# Nanobody variants against ferrous iron transport protein A

The target is bacterial ferrous iron transport protein A.

Target sequence: MQKPCQSETCNVCQSPSTCALNTLGIGCRGNVVSVSGDSEVRRRLLEMGFCNGATVEVIRRAPLGDPIEFRLRGYHLSLRGEQAKHVTIAQT

Starting nanobody, numbered sequentially rather than by an antibody scheme: QLQLVESGGGLVQAGGSMRLSCAASRNIGNLVVGWHRQAPGKQRELVAKIIGDITALSDSVKGRFTISRDNTKNTVYLQMNSLKVEDTAVYYCAARDSGRGETYWGQGTQVTVSS

Predicted structure:
Amino acid sequence: MQKPCQSETCNVCQSPSTCALNTLGIGCRGNVVSVSGDSEVRRRLLEMGFCNGATVEVIRRAPLGDPIEFRLRGYHLSLRGEQAKHVTIAQT
Amino acid sequence: QLQLVESGGGLVQAGGSMRLSCAASRNIGNLVVGWHRQAPGKQRELVAKIIGDITALSDSVKGRFTISRDNTKNTVYLQMNSLKVEDTAVYYCAARDSGRGETYWGQGTQVTVSS
Repeated sequence: MQKPCQSETCNVCQSPSTCALNTLGIGCRGNVVSVSGDSEVRRRLLEMGFCNGATVEVIRRAPLGDPIEFRLRGYHLSLRGEQAKHVTIAQT
Repeated sequence: QLQLVESGGGLVQAGGSMRLSCAASRNIGNLVVGWHRQAPGKQRELVAKIIGDITALSDSVKGRFTISRDNTKNTVYLQMNSLKVEDTAVYYCAARDSGRGETYWGQGTQVTVSS
């Protein structure tokens, strides 16, 4: 497996090699596998581009850890960890 | 039916600020609302979008623009700071009801940034 980032915090996608987006370290990338949550949470995340196969990068975290800034194909998004936990990614 | 009316455009010097407003004819709480722009000779491009409390900004405006909404006024705002000549364009408000996929467009408002 190729390591997707240079941060030690990114190596925690355990078996089966997927993890929640909110657990990725800064600078790490992953491909969206699925989006969970109720229908409204799912709808909002999908509309913002978290579709299966989309590549997302963690850009930074605010000083208190929330919100988290991501980059998704030409856009910078701001999500709270509570929202990002609903996005399952496979590390790249 | 959804009507969108943009306002707030005009002439501004480089480095200046401007706020665009997009007033909707009905409640926008569940809609994806976005700002697009089209410069002369260029294709229309997405600048920013908002649904609920989730926002997205294109790379070209990140750090300079913010998008927000006021549900009591059914209005979405684009705050544009540190404006550059290359931000000159017609800015369009667009909204989509994800259940139907139809996109509604406003008439556009001209933003001109002079050096």

Every structure and binding outcome described here is a computational prediction, not a measurement.

Trial 1. A56Q changes a CDR2 alanine that rests against the target's L77. Computed binding goes down, and the start remains the working design. The glutamine reaches target M48, Y75 and L77 and hydrogen-bonds to the M48 backbone, while binder N30 loses its backbone hydrogen bond to target R43. Burying a polar amide in this largely hydrophobic patch probably costs more than it returns.

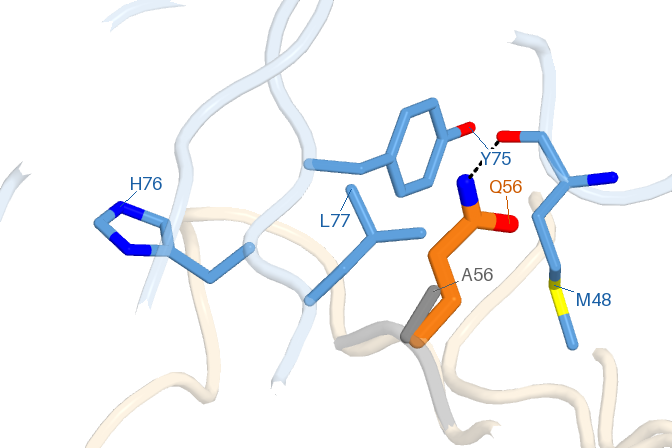
A56Q beside target M48, Y75, H76 and L77, with the old side chain gray, the new one orange and target residues blue. Throughout, dashed lines are the polar contacts of just the one model drawn; the text goes by what most predictions agree on, which may be fewer bonds.

Trial 2. G52D replaces a CDR2 glycine that only grazes the target's R44. The variant is predicted to bind more tightly and becomes the working design. D52 forms a salt bridge with R44, and pairing with this helical arginine is the likely source of the gain.

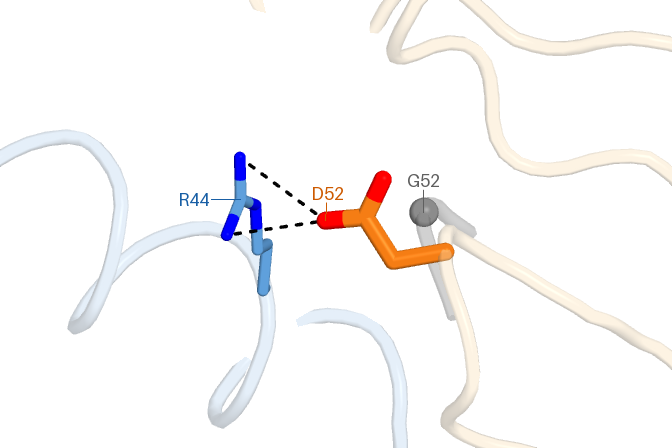
G52D beside target R44.

Trial 3. I54Y puts an aromatic ring where a CDR2 isoleucine lies against target M48, L79 and Q83. Predicted affinity is much lower, so I54 stays. The tyrosine adds contacts with target R44 and L45, but hydrogen bonds disappear between binder N30 and target R43, binder D53 and target Q83, and the backbones of binder T55 and target S78. The ring seems too bulky to let its neighbors seat properly.

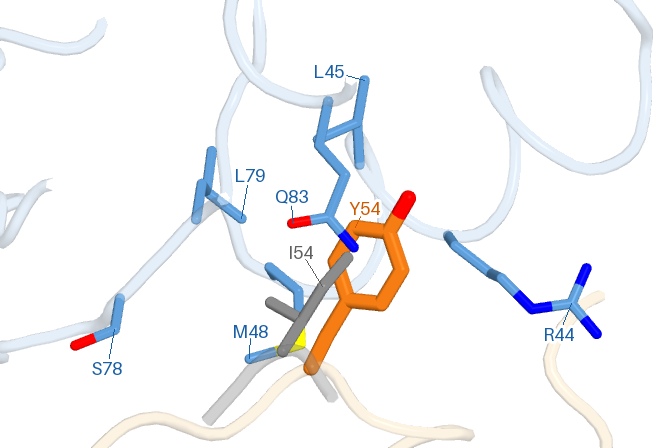
I54Y among target R44, L45, M48, S78, L79 and Q83.

Trial 4. I51D introduces an acid at a CDR2 position touching target R44 and M48. It is inferior by the score and is dropped. D51 forms salt bridges with target R43 and R44 but leaves M48, and the binder's N30 and S98 lose their hydrogen bonds to the target. The new charge pairs apparently cannot make up for the hydrophobic packing.

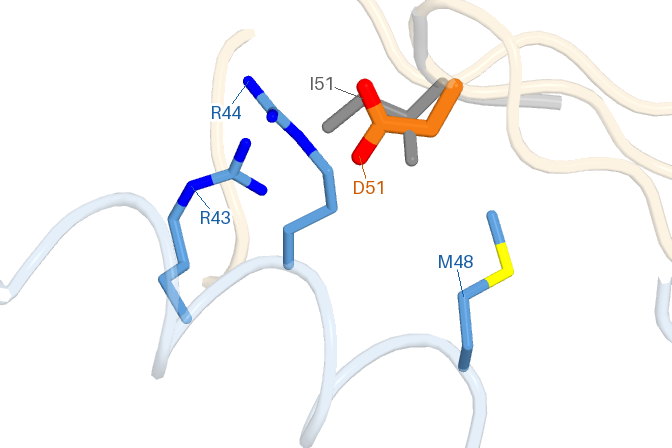
I51D with target R43, R44 and M48.

Trial 5. A56L returns to the alanine beside target L77. Computed binding goes up, and the change joins the working design. Leucine spans target M48, Y75 and L77 as glutamine did, but is nonpolar, which probably explains the difference. Binder S98 lets go of target E47 and the N30 hydrogen bond is lost again, so neither appears essential.

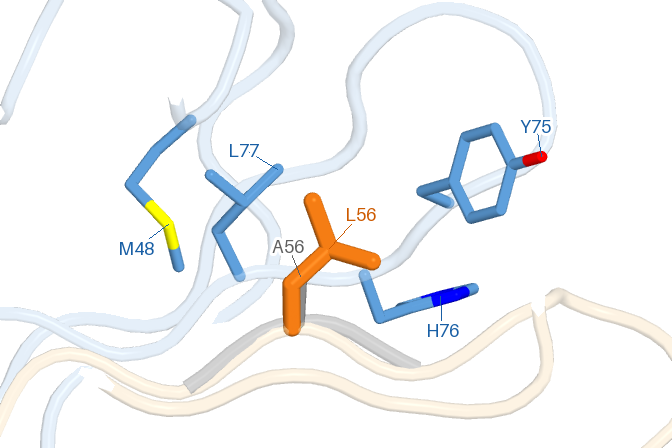
A56L against target M48, Y75, H76 and L77.

Trial 6. I51L and L57F come together in CDR2, where I51 touches target R44 and M48 and the L57 backbone hydrogen-bonds to that of target H76. The pair is predicted to be deleterious and is not kept. Both positions retain their partners, and binder S98 regains contact with target E47. The contacts do not explain the decline, and neither change can be singled out.

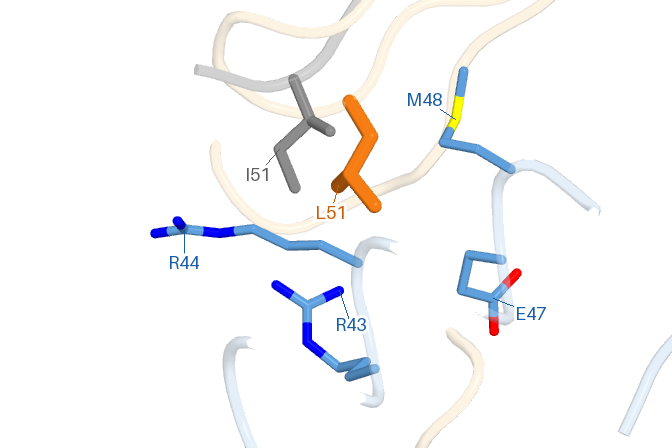
I51L near target R43, R44, E47 and M48.

Trial 7. G29Y and L56F replace a CDR1 glycine that brushes target R44 and the leucine covering target M48, Y75 and L77. This variant is far inferior by the score, and the working design stands. No reliable binding geometry emerges. Either ring might crowd the interface, but their effects cannot be separated.

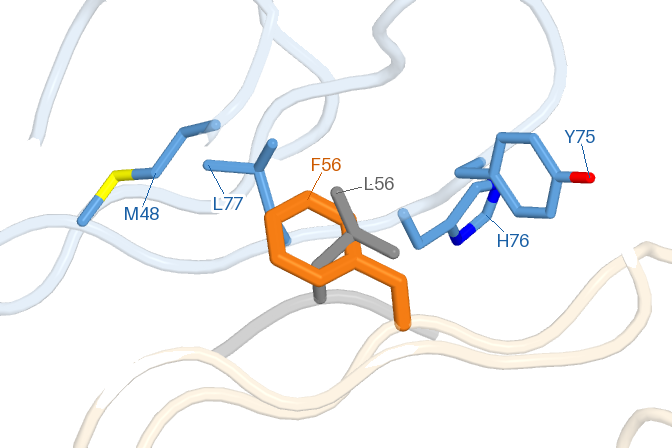
L56F with target M48, Y75, H76 and L77.

Trial 8. R96L exchanges a CDR3 arginine that forms a salt bridge with target E47. The change is predicted to be neutral, and R96 is retained. Leucine still leans on E47, while binder S98 gains a hydrogen bond to it and binder V32 reaches target M48. These small additions may offset the missing charge pair.

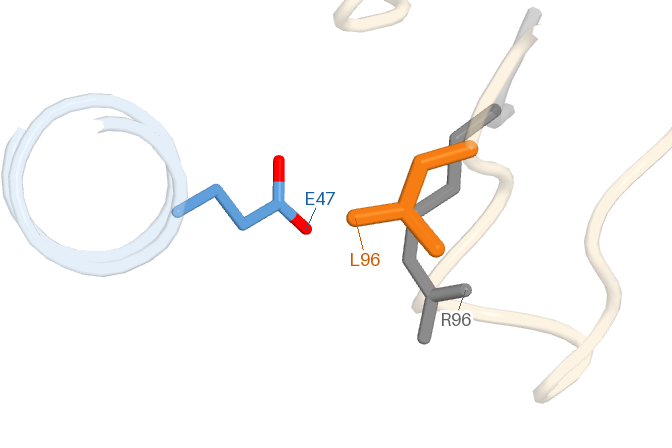
R96L beside target E47.

Trial 9. D53G and S98T alter CDR2 and CDR3 together. D53 has a salt bridge to target R80 and a hydrogen bond to target Q83, while S98 hardly reaches target R43. Predicted affinity is higher, and both changes are carried forward. G53 gives up those bonds, but T98 settles against target R43 and E47, and binder D52 gains a backbone hydrogen bond to Q83. Glycine may relax the loop, threonine may improve packing, or both may contribute.

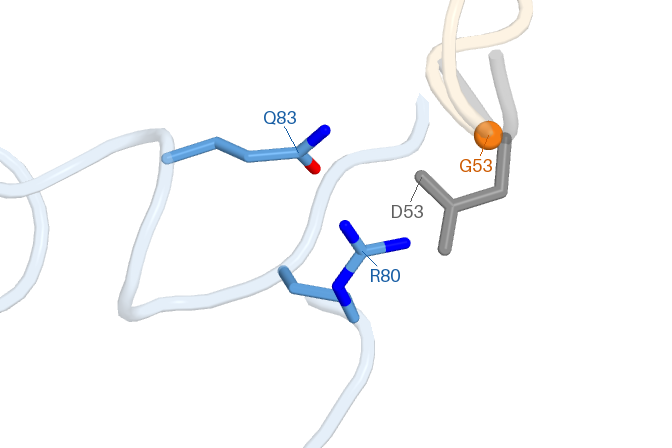
D53G near target R80 and Q83.

Trial 10. I54V trims one carbon from the isoleucine contacting target M48, L79 and Q83. Computed binding goes down sharply, so the change is discarded. Valine keeps M48 and L79 but misses Q83. The backbone hydrogen bonds of binder D52 and T55 also go, as does the packing of binder K49 against M48, suggesting that the surrounding loop depends on a close fit here.

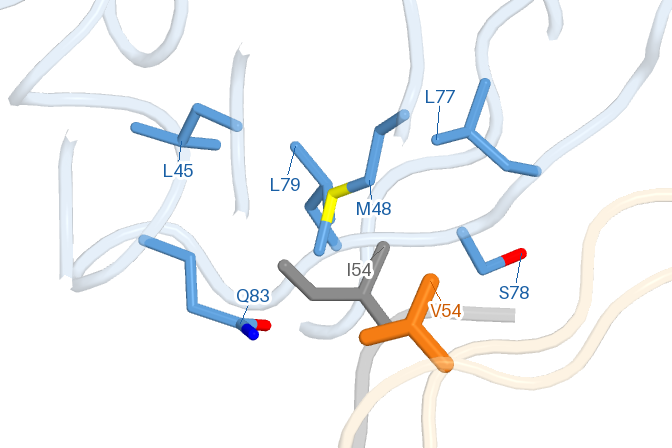
I54V among target L45, M48, L77, S78, L79 and Q83.

Trial 11. L57P substitutes the residue whose backbone pairs with target H76. The change is predicted to be strongly deleterious, and L57 stays. The nanobody can no longer be placed on the target with confidence. Proline lacks an amide hydrogen and restricts the backbone, so it probably disrupts pairing with the target strand.

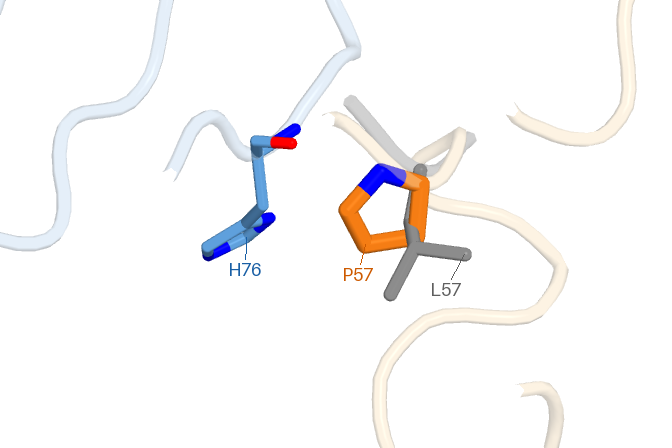
L57P near target H76, with the variant laid onto the earlier design's pose.

Trial 12. T55Q changes the CDR2 threonine whose backbone hydrogen-bonds to that of target S78. The variant is predicted to bind much more weakly and is set aside. Q55 loses that bond and only skims target H76, L77 and S78, while binder D52 and I54 disengage from target Q83. Threonine's β-branching may help hold the extended conformation that strand pairing needs.

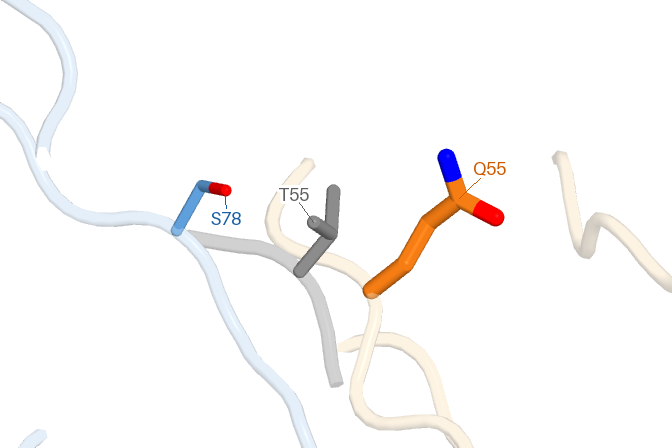
T55Q beside target S78.

Trial 13. G53P replaces the glycine lying just within reach of target S78 and R80. Predicted affinity is far lower, and G53 remains. Proline contacts target Q83 and binder T98 gains a hydrogen bond to target R43, but binder D52 loses both its salt bridge to target R44 and its bond to Q83. A stiffer turn plausibly pulls D52 out of position.

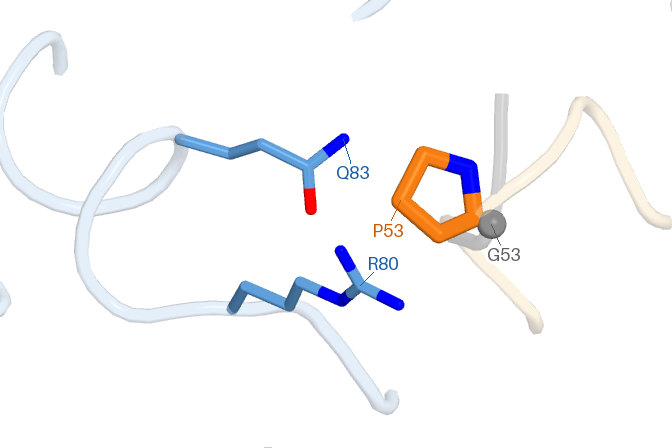
G53P near target R80 and Q83.

Trial 14. I51D is tried again, now alongside L56, G53 and T98, with the isoleucine still touching target R44 and M48. It is far inferior by the score and is again dropped. The aspartate pairs with R44, this time without target R43, and abandons M48. As before, losing nonpolar contact seems to outweigh matching the charge.

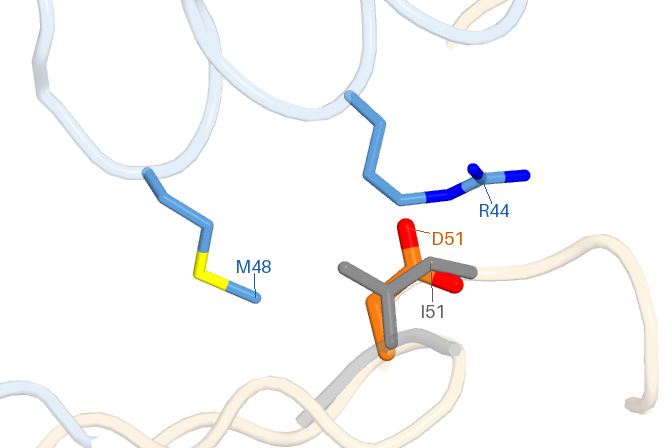
I51D with target R44 and M48.

Trial 15. I54A leaves a methyl group where isoleucine meets target M48, L79 and Q83. Computed binding goes down steeply, and I54 is kept. Alanine still touches M48 and L79, but Q83 loses its contacts with this position and binder D52, and binder K49 comes away from M48. As with valine, the site is probably underfilled.

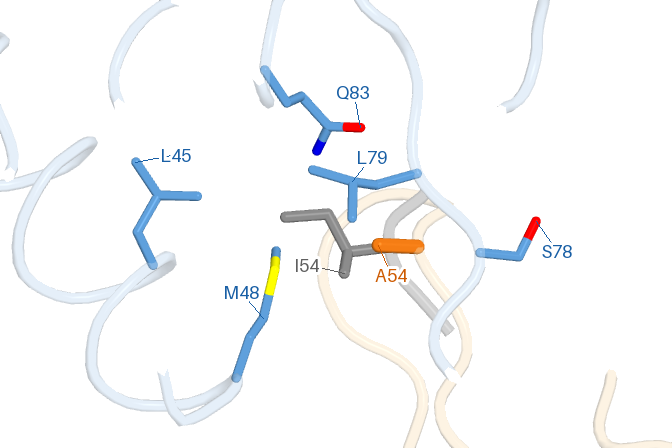
I54A among target L45, M48, S78, L79 and Q83.

Trial 16. V32R places a positive charge at a CDR1 valine resting against target E47. The variant is predicted to bind far more weakly and is not adopted. Its modelled pose is too uncertain to interpret. Although the charge complements E47, there may be no room for so long a side chain.

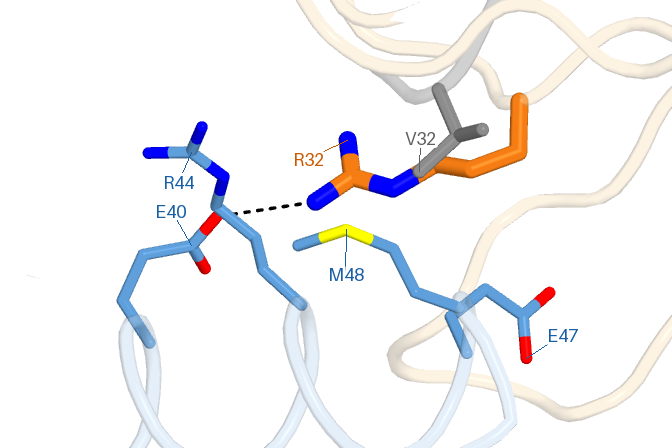
V32R with target E40, R44, E47 and M48.

Trial 17. S58A removes the hydroxyl from a CDR2 serine lying against target Y75. Predicted affinity is essentially unchanged, and the working design keeps S58. Alanine makes the same contact, so the hydroxyl appears to contribute little.

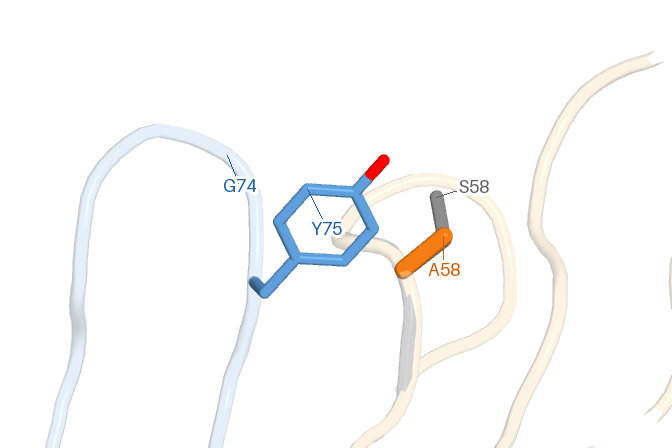
S58A beside target G74 and Y75.

The best design overall is the one from trial 9, carrying G52D, D53G, A56L and S98T. It is far superior to the start by the score, and its interface is predicted with confidence.

Final sequence: QLQLVESGGGLVQAGGSMRLSCAASRNIGNLVVGWHRQAPGKQRELVAKIIDGITLLSDSVKGRFTISRDNTKNTVYLQMNSLKVEDTAVYYCAARDTGRGETYWGQGTQVTVSS

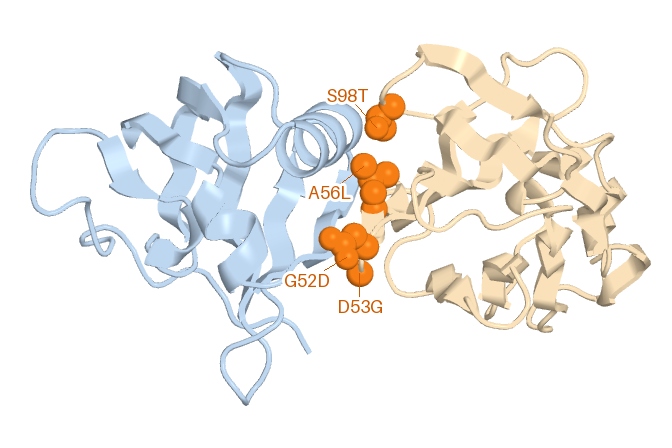
The whole final complex, with the target pale blue, the binder pale orange and side chains that differ from the start as orange spheres.

Against this target, the predictions favor an interface carried by CDR2. The backbones of binder T55, L57 and framework D59 pair with target S78, H76 and G74, and nonpolar side chains gather around target M48. Isoleucine is favored at binder position 51, and leucine at 56, where it also covers target Y75 and L77. Position 54 is especially sensitive to size, strongly preferring isoleucine to valine, alanine or tyrosine.

Around that core, the predictions favor aspartate at binder position 52 facing target R44, and glycine at 53 together with threonine at 98. Position 96 accepts arginine or leucine, and 58 serine or alanine. They disfavor aspartate at 51, glutamine at 55 or 56, proline at 53 or 57, and arginine at 32. Added charge pairs or bulk are not expected to help when they cost hydrophobic packing or backbone pairing.